Target, tryptophanase from Mycobacteriaceae: MDDRAESDLAWELADLISPALTDRDRSRFYAAIGSGECYTAIDTALQTMAQQGAPITSELITKLTEWLGAYAHSADAPRLHELLRVIKSAGSAPRA

Starting antibody Fv (each chain numbered sequentially, with H: for heavy, L: for light and no prefix for the target): VH: QVQLVQSGAEVKKPGASVKVSCKASGYTFTSFPLHWVRQAPGQGLEWMGRIFTYSGEAKYAPRLQDRVTMTRDTSTSTVYMELSSLRSEDTAVYYCARLLVSNSNNVAVWGQGTTVTVSS VL: DVVMTQSPLSLPVTLGQPASISCKSSQSLRLGFLSDNLNWFQQRPGQSPRRLIYKADNRDSGVPDRFSGSGSGTDFTLKISRVEAEDVGVYYCMQNLQYPYTFGQGTRLEIK

A model of the two together, with the target as the first chain:
Amino acid sequence: MDDRAESDLAWELADLISPALTDRDRSRFYAAIGSGECYTAIDTALQTMAQQGAPITSELITKLTEWLGAYAHSADAPRLHELLRVIKSAGSAPRA
Amino acid sequence: QVQLVQSGAEVKKPGASVKVSCKASGYTFTSFPLHWVRQAPGQGLEWMGRIFTYSGEAKYAPRLQDRVTMTRDTSTSTVYMELSSLRSEDTAVYYCARLLVSNSNNVAVWGQGTTVTVSS
Amino acid sequence: DVVMTQSPLSLPVTLGQPASISCKSSQSLRLGFLSDNLNWFQQRPGQSPRRLIYKADNRDSGVPDRFSGSGSGTDFTLKISRVEAEDVGVYYCMQNLQYPYTFGQGTRLEIK
Repeated sequence: MDDRAESDLAWELADLISPALTDRDRSRFYAAIGSGECYTAIDTALQTMAQQGAPITSELITKLTEWLGAYAHSADAPRLHELLRVIKSAGSAPRA
Repeated sequence: QVQLVQSGAEVKKPGASVKVSCKASGYTFTSFPLHWVRQAPGQGLEWMGRIFTYSGEAKYAPRLQDRVTMTRDTSTSTVYMELSSLRSEDTAVYYCARLLVSNSNNVAVWGQGTTVTVSS
Repeated sequence: DVVMTQSPLSLPVTLGQPASISCKSSQSLRLGFLSDNLNWFQQRPGQSPRRLIYKADNRDSGVPDRFSGSGSGTDFTLKISRVEAEDVGVYYCMQNLQYPYTFGQGTRLEIK
């Protein structure tokens, strides 16, 4: 995933979680993305989303899976995979 | 307005199970997890676990995970907590709560509590 | 588990005077660059808990402005600028950074 795609993903996540953030945290989040800290912003967003457990679109899951694939050899990868697993499970419709 | 209304008091014998219900209203049930917290007489608060109301996935406190089960029914906006193999130390008031609120428009909400008494 | 330690555990206060309750965590409650994951609850006699403060220093809706939270990292404080009769009860801090969520022991506030 290139830098522009990562930045676009970070902004999409900011819009998604923004209603659940305080004004101060929202400003900090936008400032982090605006200064190019997109990886850290996405990591922070995943941790926030894993706590909320709200429904998530399959399109966003695909983008997050692709993003995480770009970091497969990172020391953070096991933790980030677990966060994504929780988010996917939390947002999945239960089986009939 | 947001409300969490719990089922009534229970008296149980050691070794039995109890299932407490918590009906949510006034908000989109599937958008927020619900938590269970208990309080033994004269004691502090103990977090028992939470359930993601959309998926039904639950996470339990390690001390209780062998005995607690949380479920939900989205059609009735209701969460259930079942505690098995009851002991006298499980005597407590059991609360359901919406605890994850990160802006001024979403107030944390607690149910009225359900007293569970375990006595021989 | 994150251990939350409150002090004092018993707090007698003269009506109209300030009160201060300390809460210390065994590890930092900061999540990245976001605010600390520290909450304060009030439990009046015979009632369910009620949240007063979230994210260390944000008052919940409907909470009087005489309540304020401060601190960061591992050290947090709840202050009541002027204690009123309805403030009698037990106050708990709670961390929601990681599972299991954990509470302090509680601070019982009484009018002396």

All structures and outcomes below were computed by a predictive model, and none was confirmed by experiment.

## Candidate 1

The edits were tyrosine in place of H:Phe52 (CDR-H2), arginine in place of H:Asn103 (CDR-H3) and glycine in place of L:Leu34 (CDR-L1). The phenylalanine had rested against Gln52, Gly53, Val86 and Ala90, the asparagine had hydrogen-bonded to Pro19's backbone, and the leucine had touched Asp25 and Thr44. Predicted affinity decreased sharply from the start. The model could not place the antibody reliably, so contacts offered no explanation.

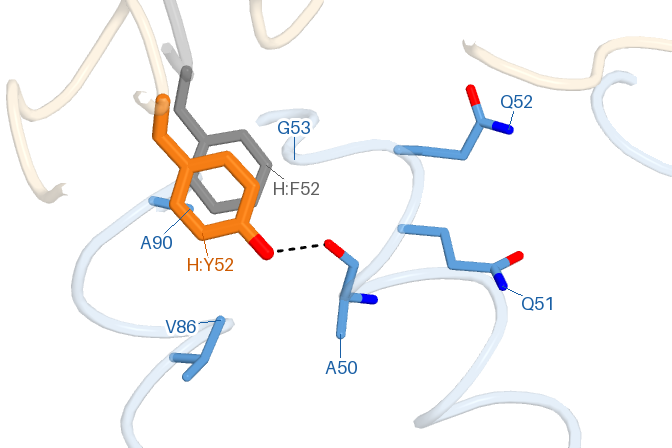
Tyrosine (orange) in place of H:Phe52 (gray), with target residues including Gln52, Val86 and Ala90 (blue). Dashes in these pictures mark polar contacts in a single prediction; only those that persist from model to model count as bonds in the text.

## Candidate 2

Leucine went in place of H:Tyr54 (CDR-H2), which had touched Pro55, Gly91, Ser92 and Ala93, and phenylalanine in place of L:Leu97 (CDR-L3), whose backbone had hydrogen-bonded to Gln51. This candidate scored below the start. The Pro55 contact and Gln51 bond disappeared, and either loss may have mattered.

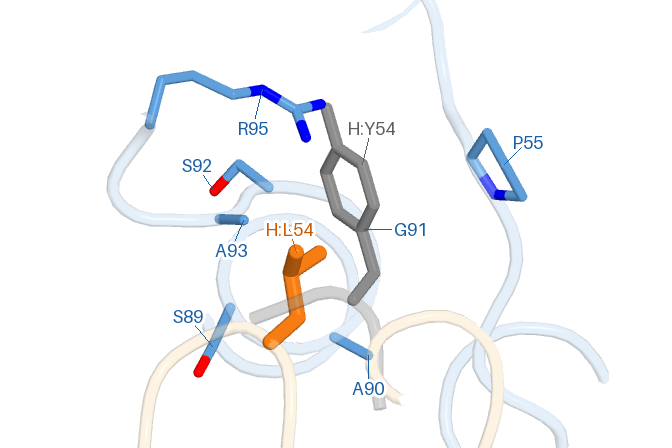
Leucine in place of H:Tyr54, with Pro55, Gly91, Ser92 and Ala93.

## Candidate 3

CDR-L2 received arginine in place of L:Asp57, Arg24's salt-bridge partner, and glycine in place of L:Asn58, which had grazed Thr22. Phenylalanine went in place of L:Tyr101 (CDR-L3), which had brushed Gln51. By the model, binding became less likely. L:Arg57 sat near Arg24, probably turning attraction into repulsion, while the other edited positions lost contact.

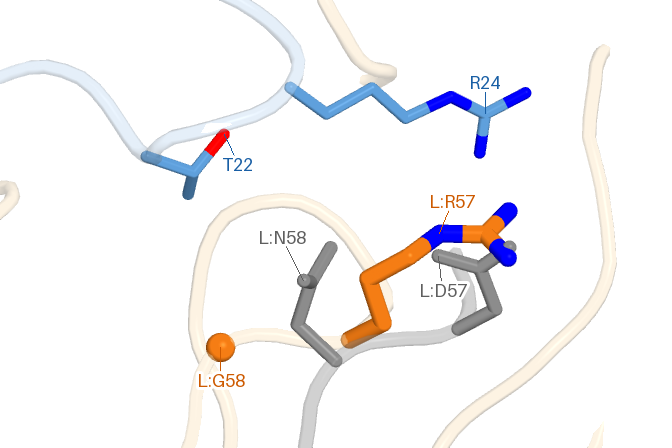
Arginine in place of L:Asp57 and glycine in place of L:Asn58, with Thr22 and Arg24.

## Candidate 4

The only edit was isoleucine in place of H:Phe52, whose ring had met Gln52, Gly53, Val86 and Ala90. Predicted affinity decreased. Isoleucine reached only Ala90, suggesting that a smaller, branched side chain could not span this patch.

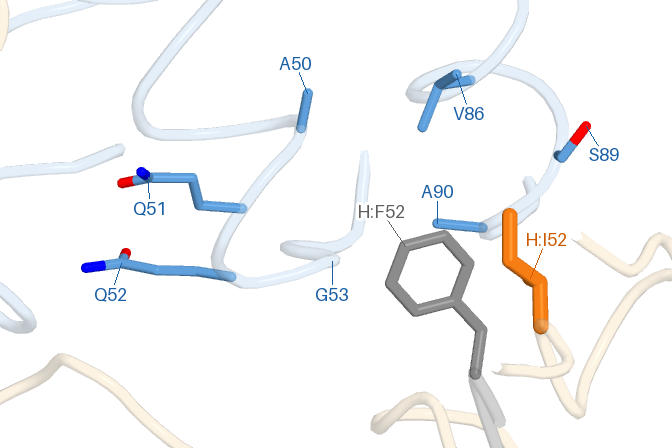
Isoleucine in place of H:Phe52, with Gln52, Gly53, Val86 and Ala90.

## Candidate 5

Glutamine went in place of L:Arg30 (CDR-L1), which had made no lasting target contact. The candidate scored above the start and became the best design so far. Glutamine did not engage the target either. Elsewhere, H:Tyr54 gained a hydrogen bond to Ser92's backbone and H:Glu57 lost its bond to Ser89, leaving the improvement without a clear explanation.

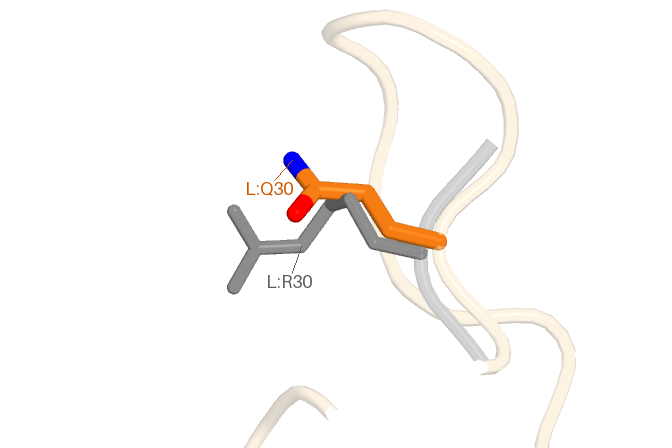
Glutamine in place of L:Arg30, with no target residue near enough to draw.

## Candidate 6

This candidate combined phenylalanine in place of H:Arg50 (CDR-H2), glutamate in place of H:Tyr54 and threonine in place of L:Tyr54 (framework). H:Arg50 had grazed Val86, and L:Tyr54 had grazed Thr22, while H:Tyr54 had lain against Pro55, Gly91 and Ser92. It scored far below the best design so far. No dependable binding pose emerged, and the responsible edit remained unknown.

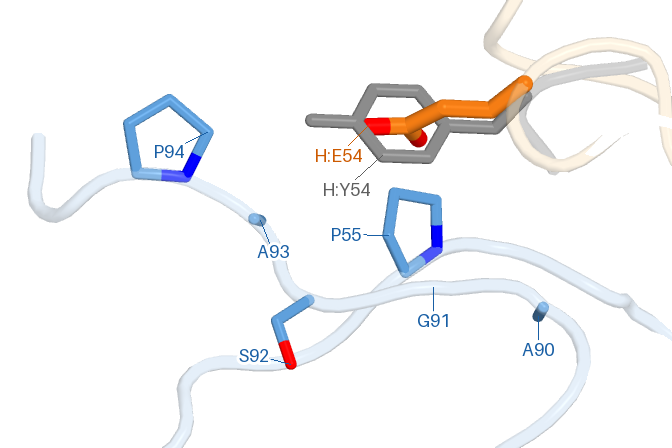
Glutamate in place of H:Tyr54, laid onto the earlier design's pose, with Pro55, Gly91 and Ser92.

## Candidate 7

Methionine went in place of L:Tyr54, at the fringe of Thr22, and aspartate in place of L:Lys55 (CDR-L2), which had formed a salt bridge with Asp25. The result was less likely to bind, by the model. Methionine made no steady contact, and L:Asp55 faced the similarly negative Asp25, a plausible source of repulsion.

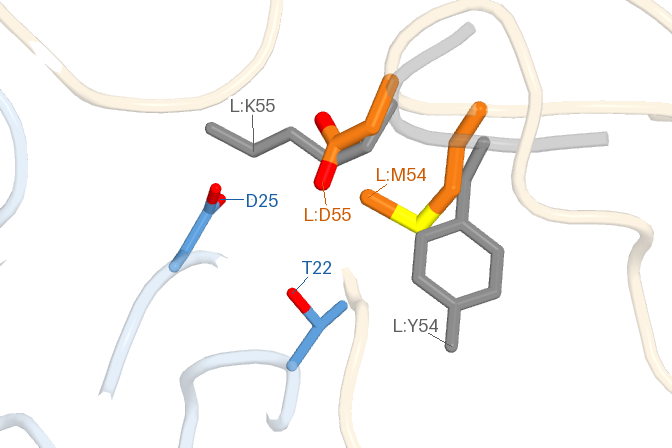
Aspartate in place of L:Lys55 and methionine in place of L:Tyr54, with Thr22 and Asp25.

## Candidate 8

Tyrosine went in place of L:Phe33 (CDR-L1), which had nestled among Arg28, Phe29, Ala32, Thr40, Ala41 and Thr44 on the target's helices. Predicted affinity decreased. The new ring kept only Ala32 and Thr40, perhaps because its hydroxyl was hard to accommodate in this largely nonpolar site.

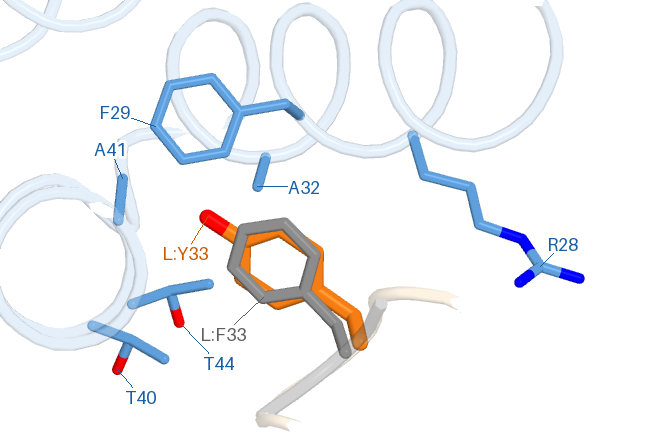
Tyrosine in place of L:Phe33, with Phe29, Ala32, Thr40 and Thr44.

## Candidate 9

The edits were asparagine in place of L:Gly32 (CDR-L1) and tyrosine in place of L:Asn58, residues that had only skimmed Thr44 and Thr22, respectively. Predicted affinity increased, and both edits were carried forward. L:Asn32 touched Thr40 and hydrogen-bonded to Thr44, while L:Tyr58 lay against Thr22 and Arg24 and bonded to the latter's backbone. Both larger side chains seemed to fill unused space, though neither was tested alone.

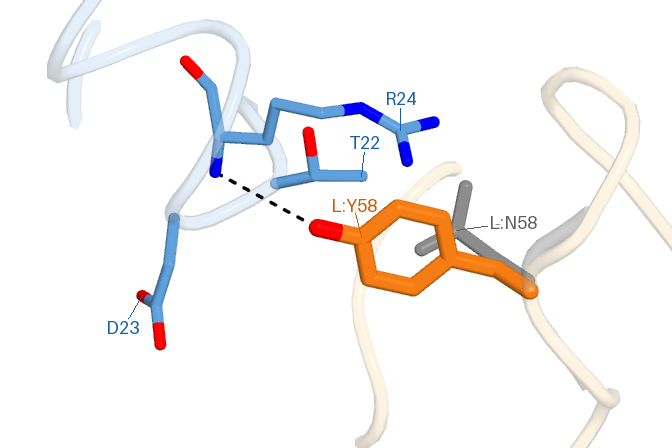
Tyrosine in place of L:Asn58, with Thr22, Asp23 and Arg24.

## Candidate 10

Arginine went in place of L:Leu34, which had touched Asp25, Phe29 and Thr44, and leucine in place of L:Tyr58, beside Thr22 and Arg24. Threonine went in place of L:Asn96 (CDR-L3), whose backbone had bonded to Gln51. By the model, binding became far less likely. L:Thr96 kept that bond, but L:Arg34 retained only Thr44 and L:Leu58 lacked the bond to Arg24. Putting a charge where leucine had met Phe29 may have been costly.

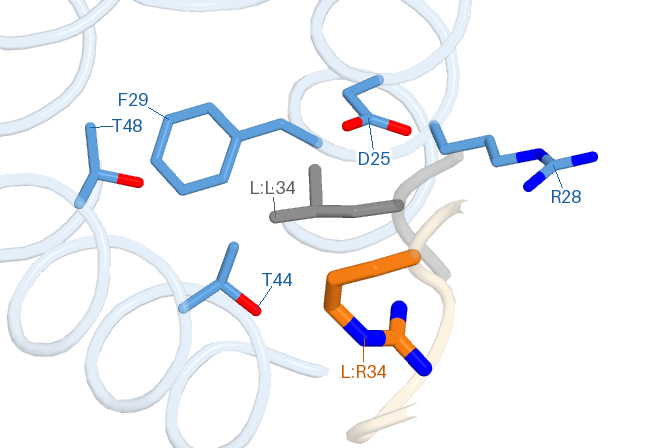
Arginine in place of L:Leu34, with Asp25, Phe29 and Thr44.

## Candidate 11

This candidate carried tryptophan in place of L:Phe33, threonine in place of L:Ser35 (CDR-L1) and glutamate in place of L:Tyr58. The phenylalanine had filled the site around Phe29, the serine had hydrogen-bonded to Arg24 and Asp25, and the tyrosine had covered Thr22 and Arg24. It scored below the best design so far. Tryptophan added a hydrogen bond to Glu37 and threonine to Arg28, but L:Glu58 lost Arg24 and L:Leu34 lost Phe29. The lost packing possibly outweighed the new bonds.

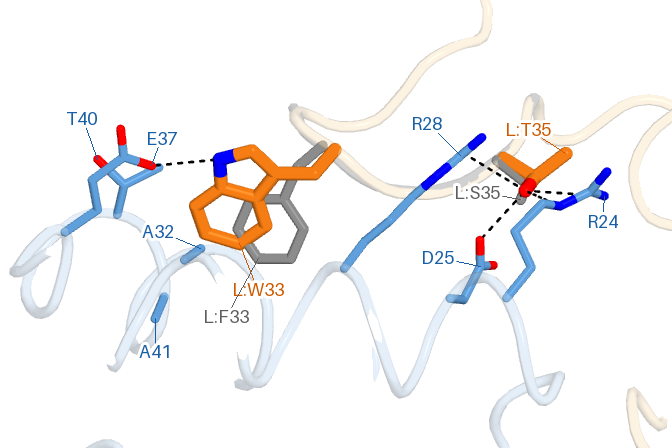
Tryptophan in place of L:Phe33 and threonine in place of L:Ser35, with Arg24, Asp25, Arg28 and Glu37.

## Candidate 12

Glycine went in place of H:Ser102 (CDR-H3), which had bonded to Ala20's backbone, and threonine in place of L:Ser35, the partner of Arg24 and Asp25. Predicted affinity was essentially unchanged, and neither edit was kept. Glycine gave up the Ala20 bond, while threonine preserved serine's bonds, presumably through the hydroxyl they share.

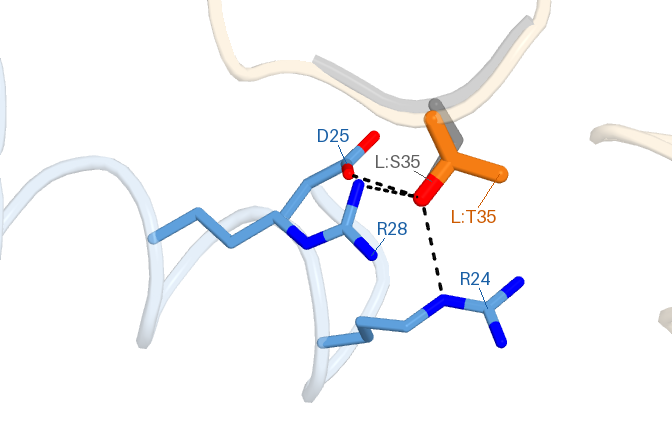
Threonine in place of L:Ser35, with Arg24, Asp25 and Arg28.

## Candidate 13

The edits were threonine in place of H:Tyr54, tyrosine in place of H:Ser102 and aspartate in place of L:Asn96. The old residues had contacted Gly91, Ala20 and Gln51, respectively. This candidate scored above the best design so far and replaced it. H:Thr54 kept Gly91 and hydrogen-bonded to the backbones of Ser89 and Ala90, H:Tyr102 bonded backbone to backbone with Thr22, and L:Asp96 still held Gln51. Better pairing with the target's backbone may have helped, but no edit was isolated.

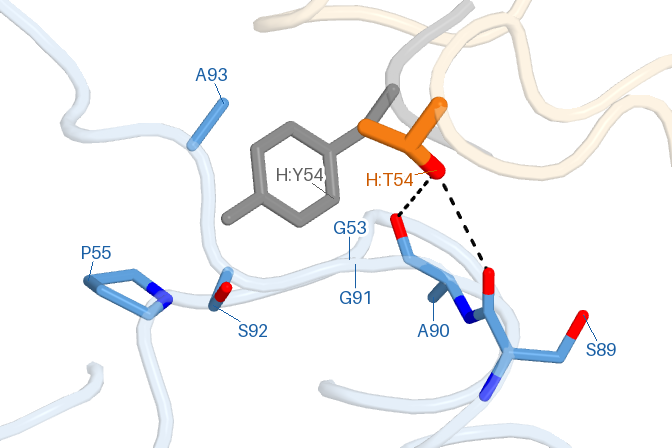
Threonine in place of H:Tyr54, with Ser89, Ala90 and Gly91.

## Candidate 14

Glutamine went in place of H:Leu100 (CDR-H3), threonine in place of L:Leu31 (CDR-L1) and tyrosine in place of L:Phe33. H:Leu100 had touched Gln51, L:Leu31 had met Thr44 and Gln47, and L:Phe33 had occupied the site around Phe29. A large decrease in predicted affinity followed. Glutamine shifted to Gln52, threonine lost Gln47, and tyrosine bonded to Glu37 but left Arg28 and Thr44. Given candidate 8, the tyrosine probably contributed, and the polar replacements for leucine may have added to the loss.

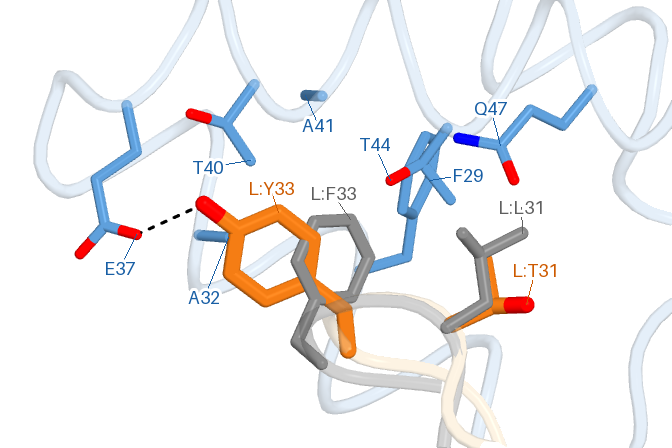
Tyrosine in place of L:Phe33 and threonine in place of L:Leu31, with Phe29, Glu37, Thr44 and Gln47.

## Candidate 15

Aspartate went in place of H:Glu57 (CDR-H2), which had formed a salt bridge with Arg85 and a hydrogen bond with Ser89. The candidate scored about level with the best design so far and was not kept. The shorter side chain merely rested on Ser89, suggesting that those polar links contributed little.

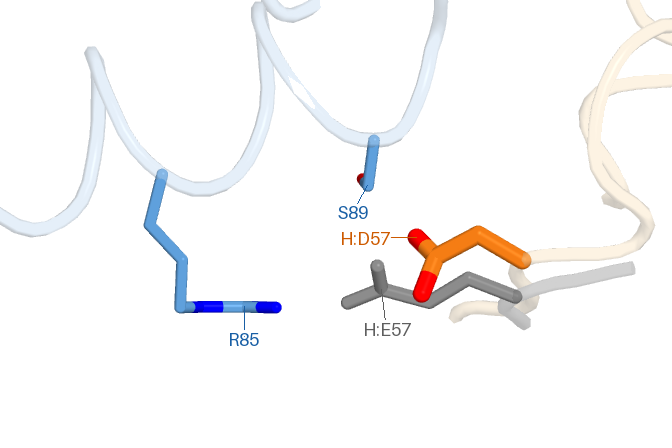
Aspartate in place of H:Glu57, with Arg85 and Ser89.

## Final design and target preferences

Candidate 13 was the best overall and scored far above the start: VH: QVQLVQSGAEVKKPGASVKVSCKASGYTFTSFPLHWVRQAPGQGLEWMGRIFTTSGEAKYAPRLQDRVTMTRDTSTSTVYMELSSLRSEDTAVYYCARLLVYNSNNVAVWGQGTTVTVSS VL: DVVMTQSPLSLPVTLGQPASISCKSSQSLQLNFLSDNLNWFQQRPGQSPRRLIYKADYRDSGVPDRFSGSGSGTDFTLKISRVEAEDVGVYYCMQDLQYPYTFGQGTRLEIK

It carried L:Gln30, L:Asn32, L:Tyr58, L:Asp96, H:Thr54 and H:Tyr102.

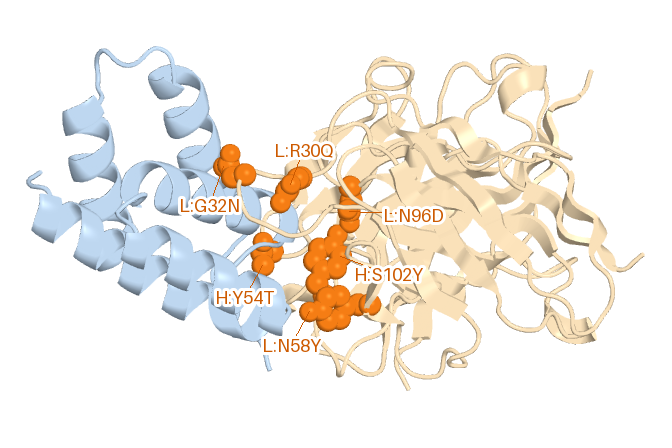
The final complex, with the target pale blue, the binder pale orange and side chains that differ from the start as orange spheres.

The predictions favored nonpolar CDR-L1 side chains against the target's helices, most clearly L:Phe33, flanked by L:Leu31 and L:Leu34, with hydrogen bonds from L:Asn32 and a small hydroxyl side chain at L:35. Around Arg24 and Asp25 they favored the complementary charges of L:Asp57 and L:Lys55, alongside L:Tyr58. On the heavy chain they favored the H:Phe52 ring against Val86 and Ala90 and, as part of a combination, bonds from H:Thr54 and H:Tyr102 to the target's backbone. Gln51 was held by H:Leu100 and the CDR-L3 backbone, while the Arg85 salt bridge appeared dispensable.

By the model, the clearest things to avoid were tyrosine at L:33 and isoleucine at H:52, each tested alone. Charge reversals at L:55 or L:57 and polar replacements for the contacting leucines also looked unfavorable, though they were tried only alongside other edits.